Designing a minibinder for a uracil-DNA glycosylase-like domain

A site built largely from loops poses a mixed chemical problem: charged side chains, histidines, exposed backbone and nonpolar patches lie close together, and a binder must cover them without leaving polar groups unpaired. Here the site belongs to a bacterial uracil-DNA glycosylase-like domain-containing protein, and the binder has 69 residues.

Target sequence: MTNKPLSYSFPPLVGSNPKVLILGSMPGIASLQAQQYYAHPRNAFWPIMAEIFDLDINTPYPHRCQLLTAKGVAVWDVLKACHRPGSLDQHIDANSVQANDFRQFLSHYPEIEIIIFNGAKAEELFRRHVLNAHSVPQQKLAYQRLPSTSPAHAALTLEQKMDAWGKVLQPISTSI

Starting binder: MKVILVAIDEYGEEFADDADEFREKYSLEELAERIKENLKDYLDSDVVVSEEKDKNGEPYYVLRFRLKK

Co-folded model of the target and the binder:
């Protein structure tokens, strides 16, 4: 019997009336250890959310999540589980991939109008394992990839990332 | 050809991101210089470009760098 341990992602952050779903690929090590989305100190996610939604970044994580979801933002990852022997997304064992159940989730939250991919790997995995498997409900959804908030995404400055994310999220923020 | 960025933090943890979208705008050398410029105060190494092969033998490039605290 071969014991092949899987890493598991988190339940979604979601409030009662989500308008947008932000997806990463799979939590990094710091996030898994903290059991918090985007926990690494150099990840740009929370600084960007704080700028766009006028949140105090020093607010404790549970309150940051409550404030963000109150603005109509849901947060999840594409993968429910995978085997990843290293720390990099290319180390993901393609035969171990289990995507989250997006058909069930999106059917439960029909108000979601757009799915935002936090980086290219999240988009690749979603298209391959969710869209190509026809695992979304029949509703009109927009899809948008934005620059990854990962510390590795150093081709853009924080200001440039804030501009890109803001162009998509600020209109949604004002309509909520 | 696929290009990825790999940052290594002060604890040795690696983070990767796809950089293919920048290949239309920048050569690998230009991308490396852009990373140096953007991270100047937070960069703890040079940006090292290497060619690696995936499991099918297809080449890809890695730009690897370390971050300060």
């Amino acid at each position: 019997m071969t014991n092949k341990p899987l890493s598991y992602s988190f339940p979604p952050l979601v409030g009662s009336n989500p308008k947008v779903l932000i997806l990463g690929s799979m939590p990094g090590i710091a996030s898994l250890q903290a059991q918090q989305y985007y926990a690494h100190p150099r990840n740009a996610f929370w600084p960007i959310m704080a700028e766009i939604f006028d949140l105090d970044i020093n607010t404790p994580y549970p309150h940051r999540c409550q404030l963000l979801t109150a603005k109509g933002v849901a947060v999840w990852d594409v993968l429910k589980a995978c085997h990843r022997p290293g720390s990099l997304d290319q180390h993901i064992d393609a035969n171990s991939v289990q995507a989250n159940d997006f058909r069930q989730f999106l059917s439960h939250y029909p108000e979601i109008e757009i799915i935002i991919f936090n980086g290219a790997k999240a988009e690749e995995l979603f298209r391959r394992h969710v869209l190509n498997a026809h695992s979304v409900p029949q509703q009109k959804l927009a899809y948008q990839r934005l620059p990854s908030t990962s510390p590795a995404h150093a081709a853009l400055t924080l200001e440039q990332k804030m501009d890109a994310w803001g162009k998509v999220l600020q209109p949604i923020s004002t309509s909520i | 050809m696929k290009v990825i960025l790999v940052a290594i933090d002060e604890y040795g943890e690696e983070f990767a991101d796809d950089a293919d979208e920048f290949r239309e705008k920048y050569s690998l050398e230009e991308l490396a210089e852009r990373i140096k410029e953007n991270l100047k105060d937070y960069l703890d190494s040079d940006v090292v470009v290497s060619e690696e092969k995936d499991k099918n033998g297809e080449p890809y490039y890695v730009l690897r760098f370390r971050l300060k605290k």

All structures and binding changes here are computed, not measured. Each variant carries mutations in the binder and is compared with the reference, the best design up to that point.

Q: Does E21->Q + I35->Y weaken predicted binding?

A: Yes, it does. In the binder's first helix, Q21 gives up the salt bridge to target R145. In the second, Y35 keeps isoleucine's contact with target A154, hydrogen-bonds to its backbone and reaches target A155. Binder D17 also loses a hydrogen bond to target H153. Neither mutation can be blamed alone, and the starting design remains the reference.

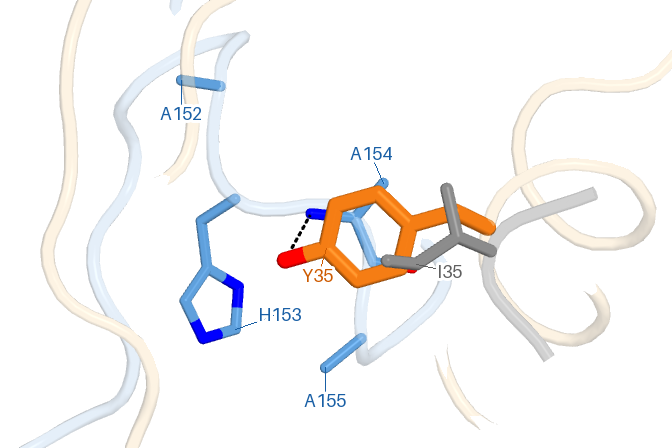
I35->Y, with the old side chain gray, the new one orange and target A152, H153, A154 and A155 blue. The close-ups each come from a single predicted structure, whose polar contacts are dashed; some don't hold up in repeat predictions, and the text doesn't count them.

Q: Is the V6->L + F15->I variant predicted to be a stronger or weaker binder than the reference?

A: Stronger. On the binder's first strand, V6 only grazes target L88, whereas the longer leucine rests against it. On the second, I15 retains phenylalanine's contacts with target H40 and P151 and adds A152. Better nonpolar fit may explain the gain, though the two contributions cannot be separated. Both mutations are carried forward.

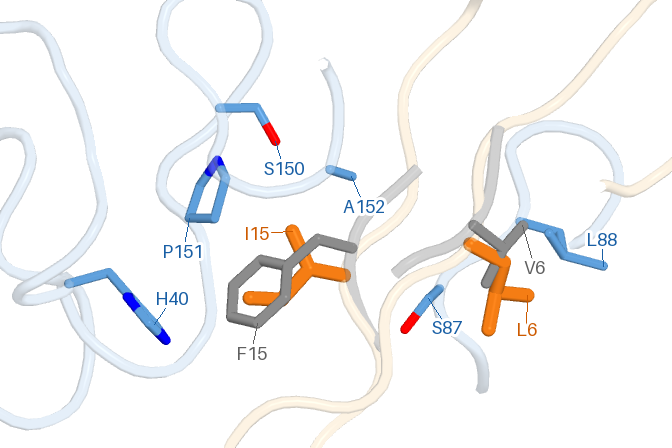
V6->L + F15->I beside target H40, L88, P151 and A152.

Q: Compare the F22->Y variant with the reference: which is expected to bind more tightly?

A: The variant. This ring in the binder's first helix lies against target H153, A155 and L156 either way, but tyrosine adds a hydrogen bond to that histidine. Gaining a polar partner while preserving the ring's packing is the likely benefit. Y22 joins the reference.

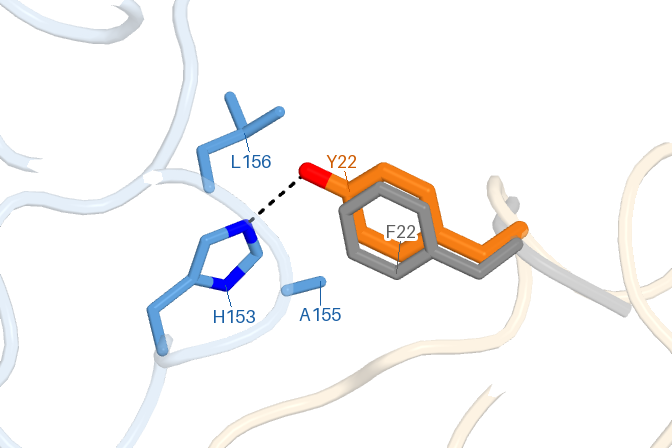
F22->Y with target H153, A155 and L156.

Q: Does K55->E render the binder less effective in the model?

A: No, about equally effective. The lysine, in a binder loop, only brushes target Q90, I92 and A94, and glutamate only brushes Q90. So loose a contact probably makes charge unimportant in this pose. The reference keeps K55.

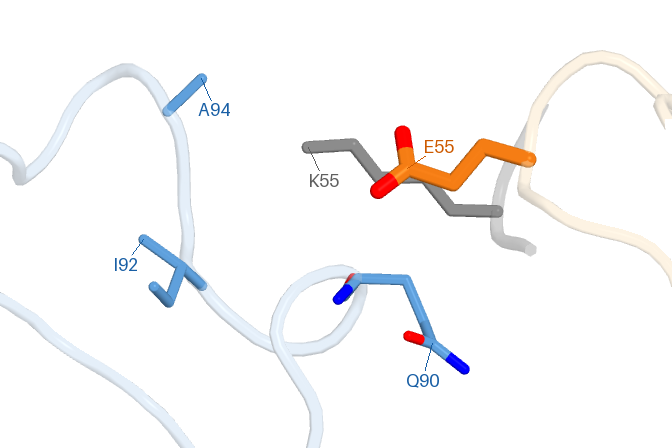
K55->E near target Q90, I92 and A94.

Q: Is the effect of F65->I on computed affinity positive, negative or null?

A: Strongly negative. From the binder's fourth strand, F65 reaches target A152, while the shorter isoleucine makes no lasting contact with the target. Removing the ring probably leaves a gap, and a regained salt bridge from binder E21 to target R145 does not compensate. F65 stays.

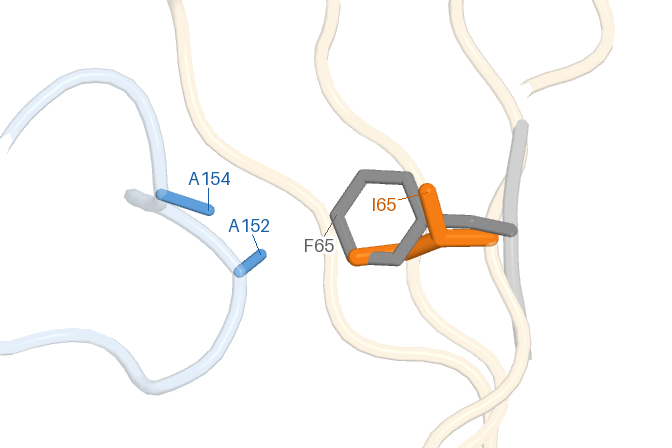
F65->I with target A152 and A154.

Q: Does K69->Q weaken modelled binding?

A: No, binding looks unaffected. The binder's last residue has no stable target partner as lysine and merely skims target R42 as glutamine, so it seems to contribute little either way. The mutation is not kept.

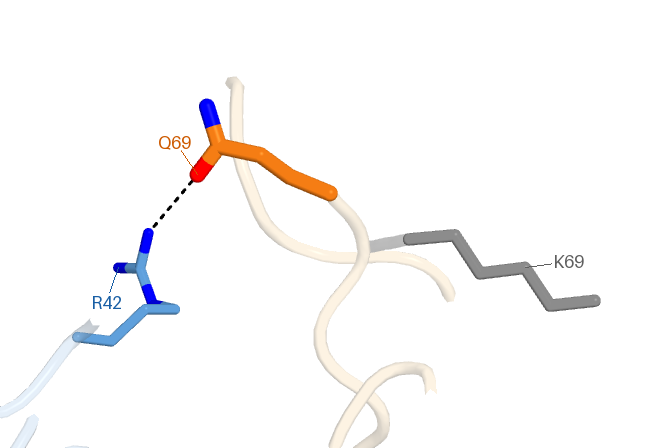
K69->Q near target R42.

Q: Is the E13->D variant expected to bind more strongly or more weakly than the reference?

A: Neither; it is about on par. Both acids, on the binder's second strand, lean on target I29. Shortening the side chain preserves its charge and that contact, which may be why little changes. The reference stands.

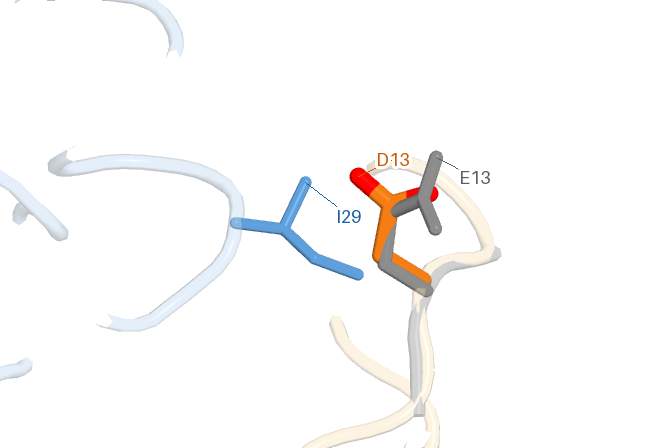
E13->D beside target I29.

Q: Between the I15->M variant and the reference, which has the tighter predicted binding?

A: Neither; they look equivalent. Methionine on the second strand still meets target H40 and P151 but no longer A152. At target R42, a salt bridge from binder E10 disappears and a hydrogen bond from the backbone of binder K69 appears. Either nonpolar side chain seems acceptable, and I15 is retained.

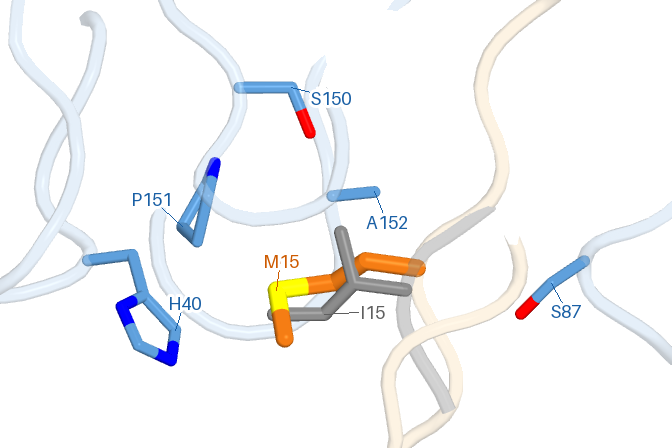
I15->M with target H40, P151 and A152.

Q: Does A7->V make the binder less effective at its predicted binding?

A: No, more effective. Both residues touch target A152 from the first strand, but the bulkier valine may fill the space better. The benefit could also be indirect: binder I4 now meets target L88, and binder A16 gains a backbone-to-backbone hydrogen bond with target G86 and contact with target H91, although binder I15 loses some packing. V7 is carried forward.

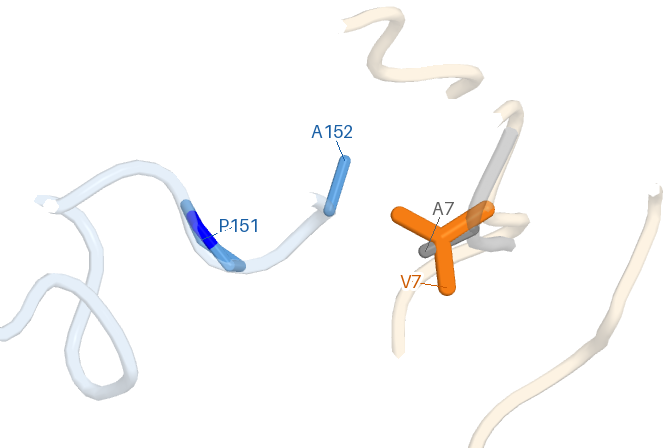
A7->V beside target P151 and A152.

Q: Is the predicted effect of E14->R + I35->R on affinity positive, negative or null?

A: Negative, by a wide margin. In the reference, E14 on the second strand hardly reaches target G86, and I35 in the second helix sits against target A154. The variant cannot be placed reliably, so its contacts are unknown. A long, charged residue may fit poorly where isoleucine packs, but either arginine could be responsible. Both are dropped.

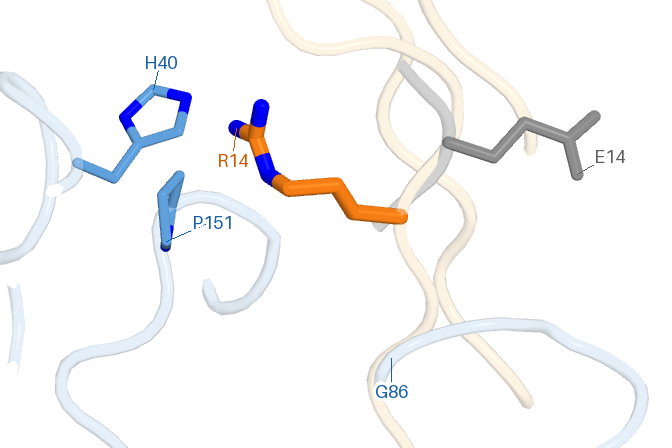
E14->R, with the variant overlaid on the reference pose, near target H40, G86 and P151.

Q: Does E10->D + D17->S weaken computed binding?

A: Yes, it does. The shorter acid at binder loop position 10 loses its salt bridge to target R42. On the second strand, D17 hydrogen-bonds to target S148 and H153; serine instead touches target L88 and bonds to target Q90 and, through its backbone, S150. The whole pose shifts, perhaps because polar anchors are lost, though neither mutation is tested alone. The reference is unchanged.

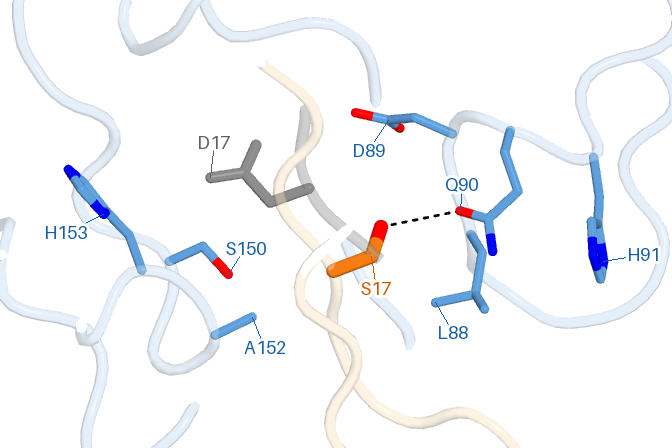
D17->S with target L88, Q90, S150 and H153.

Q: Does the model make the D18->E variant a stronger or weaker binder than the reference?

A: Neither; the two are roughly level. The longer acid on the second strand trades a hydrogen bond to target H91 for a salt bridge with target K121, and remains near the like charge of target E124. Binder F65 also loses contact with target A152. Gains and losses plausibly cancel, and D18 stays.

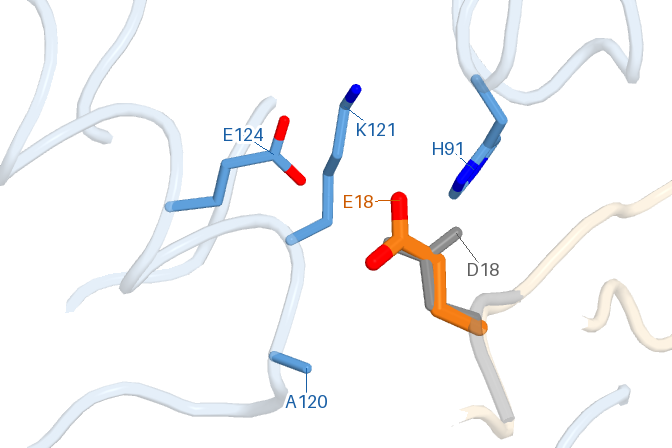
D18->E among target H91, A120, K121 and E124.

Q: Compare the A16->E variant with the reference: which binds more tightly in the prediction?

A: The reference does. A16, on the binder's second strand, uses its backbone to hydrogen-bond with target G86 and H91. Glutamate loses those bonds, instead touching target L88 and bonding to the backbone of target D89 and Q90. It also brings its charge close to that aspartate's. Repulsion and lost backbone pairing probably outweigh the new contacts, and the mutation is discarded.

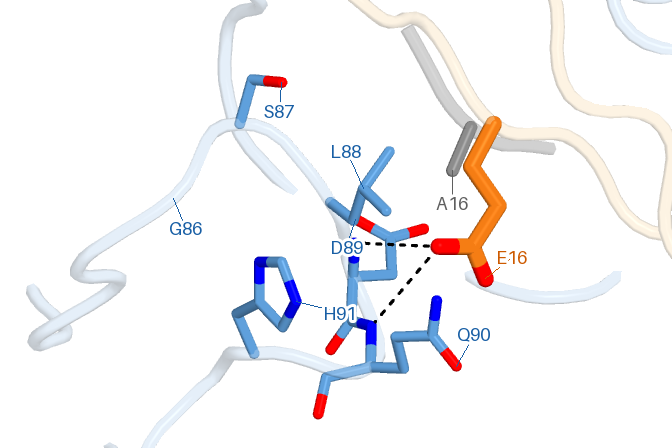
A16->E along the target stretch from G86 to H91.

Q: Is R34->K + K55->I expected to render the binder less effective?

A: Yes, less effective. In the second helix, R34 hydrogen-bonds to the backbone of target A155, while lysine only rests against that residue. In the current reference, binder loop residue K55 forms a salt bridge with target D93, which isoleucine cannot make. The neutral K55->E result might point to R34, but it comes from a reference without that bridge, so the cause remains open. Neither mutation is kept.

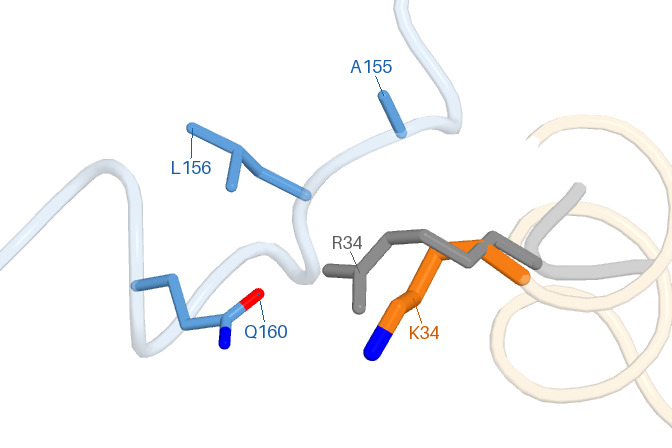
R34->K with target A155, L156 and Q160.

Q: Is the effect of L31->M on modelled affinity positive, negative or null?

A: Negative. Both side chains, in the second helix, scarcely reach target A155, so direct contacts do not explain the result. Repacking may matter: despite some new contacts elsewhere, binder Y22, N38 and K55 lose their links to target A155, T157 and D93, respectively. L31 remains.

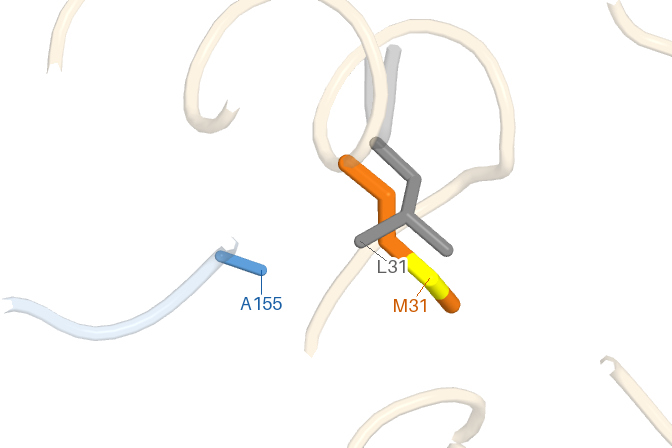
L31->M near target A155.

Q: Is L5->K predicted to weaken binding?

A: Yes, severely. L5, on the binder's first strand, nestles against target A152 and H153. The lysine variant yields no trustworthy pose, so the explanation is tentative, but burying a charge in place of leucine is likely to be costly. The reference keeps L5.

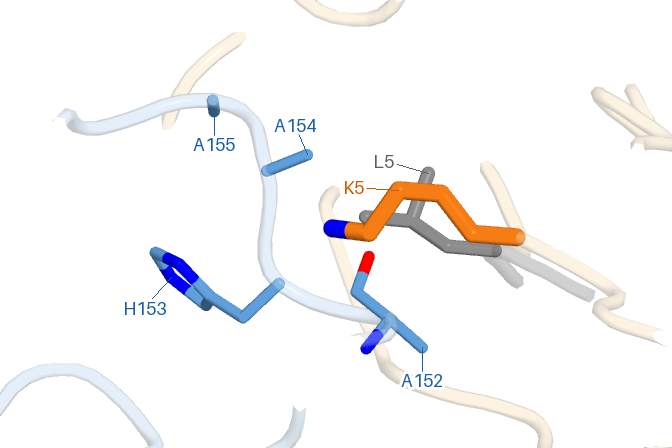
L5->K with target A152, H153, A154 and A155.

The best design overall carries V6->L + A7->V + F15->I + F22->Y. It is predicted to bind far better than the start, and its interface is modelled with confidence.

Final binder: MKVILLVIDEYGEEIADDADEYREKYSLEELAERIKENLKDYLDSDVVVSEEKDKNGEPYYVLRFRLKK

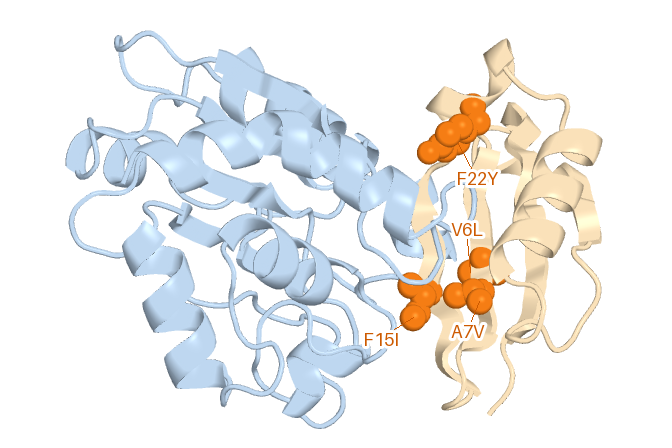
The final complex, with the target pale blue, the binder pale orange and side chains that differ from the start as orange spheres.

The predictions favor close nonpolar packing around the target loop from P151 to L156. Binder L5, V7 and F65 gather at target A152, while binder I35 and L39 cover target A154. Within the binder, position 5 prefers leucine to lysine, 7 prefers valine to alanine, 65 prefers an aromatic ring to isoleucine, and 15 accepts isoleucine or methionine. Position 22 does better with a ring that can also hydrogen-bond to target H153. Binder I4 and L6 cover a second nonpolar spot, target L88.

Around this core, the favored design keeps polar partners: binder D17 for target S148 and H153, binder E10 for target R42, and binder R34 and N38 for the target backbone around A155. A small residue at binder position 16 pairs its backbone with target G86. The predictions tolerate the substitutions tried at binder positions 13, 18 and 69. They argue against putting charge into the nonpolar core, shrinking binder F65, placing an acid beside target D89, or assuming that a residue with little target contact, such as binder L31, is free to change.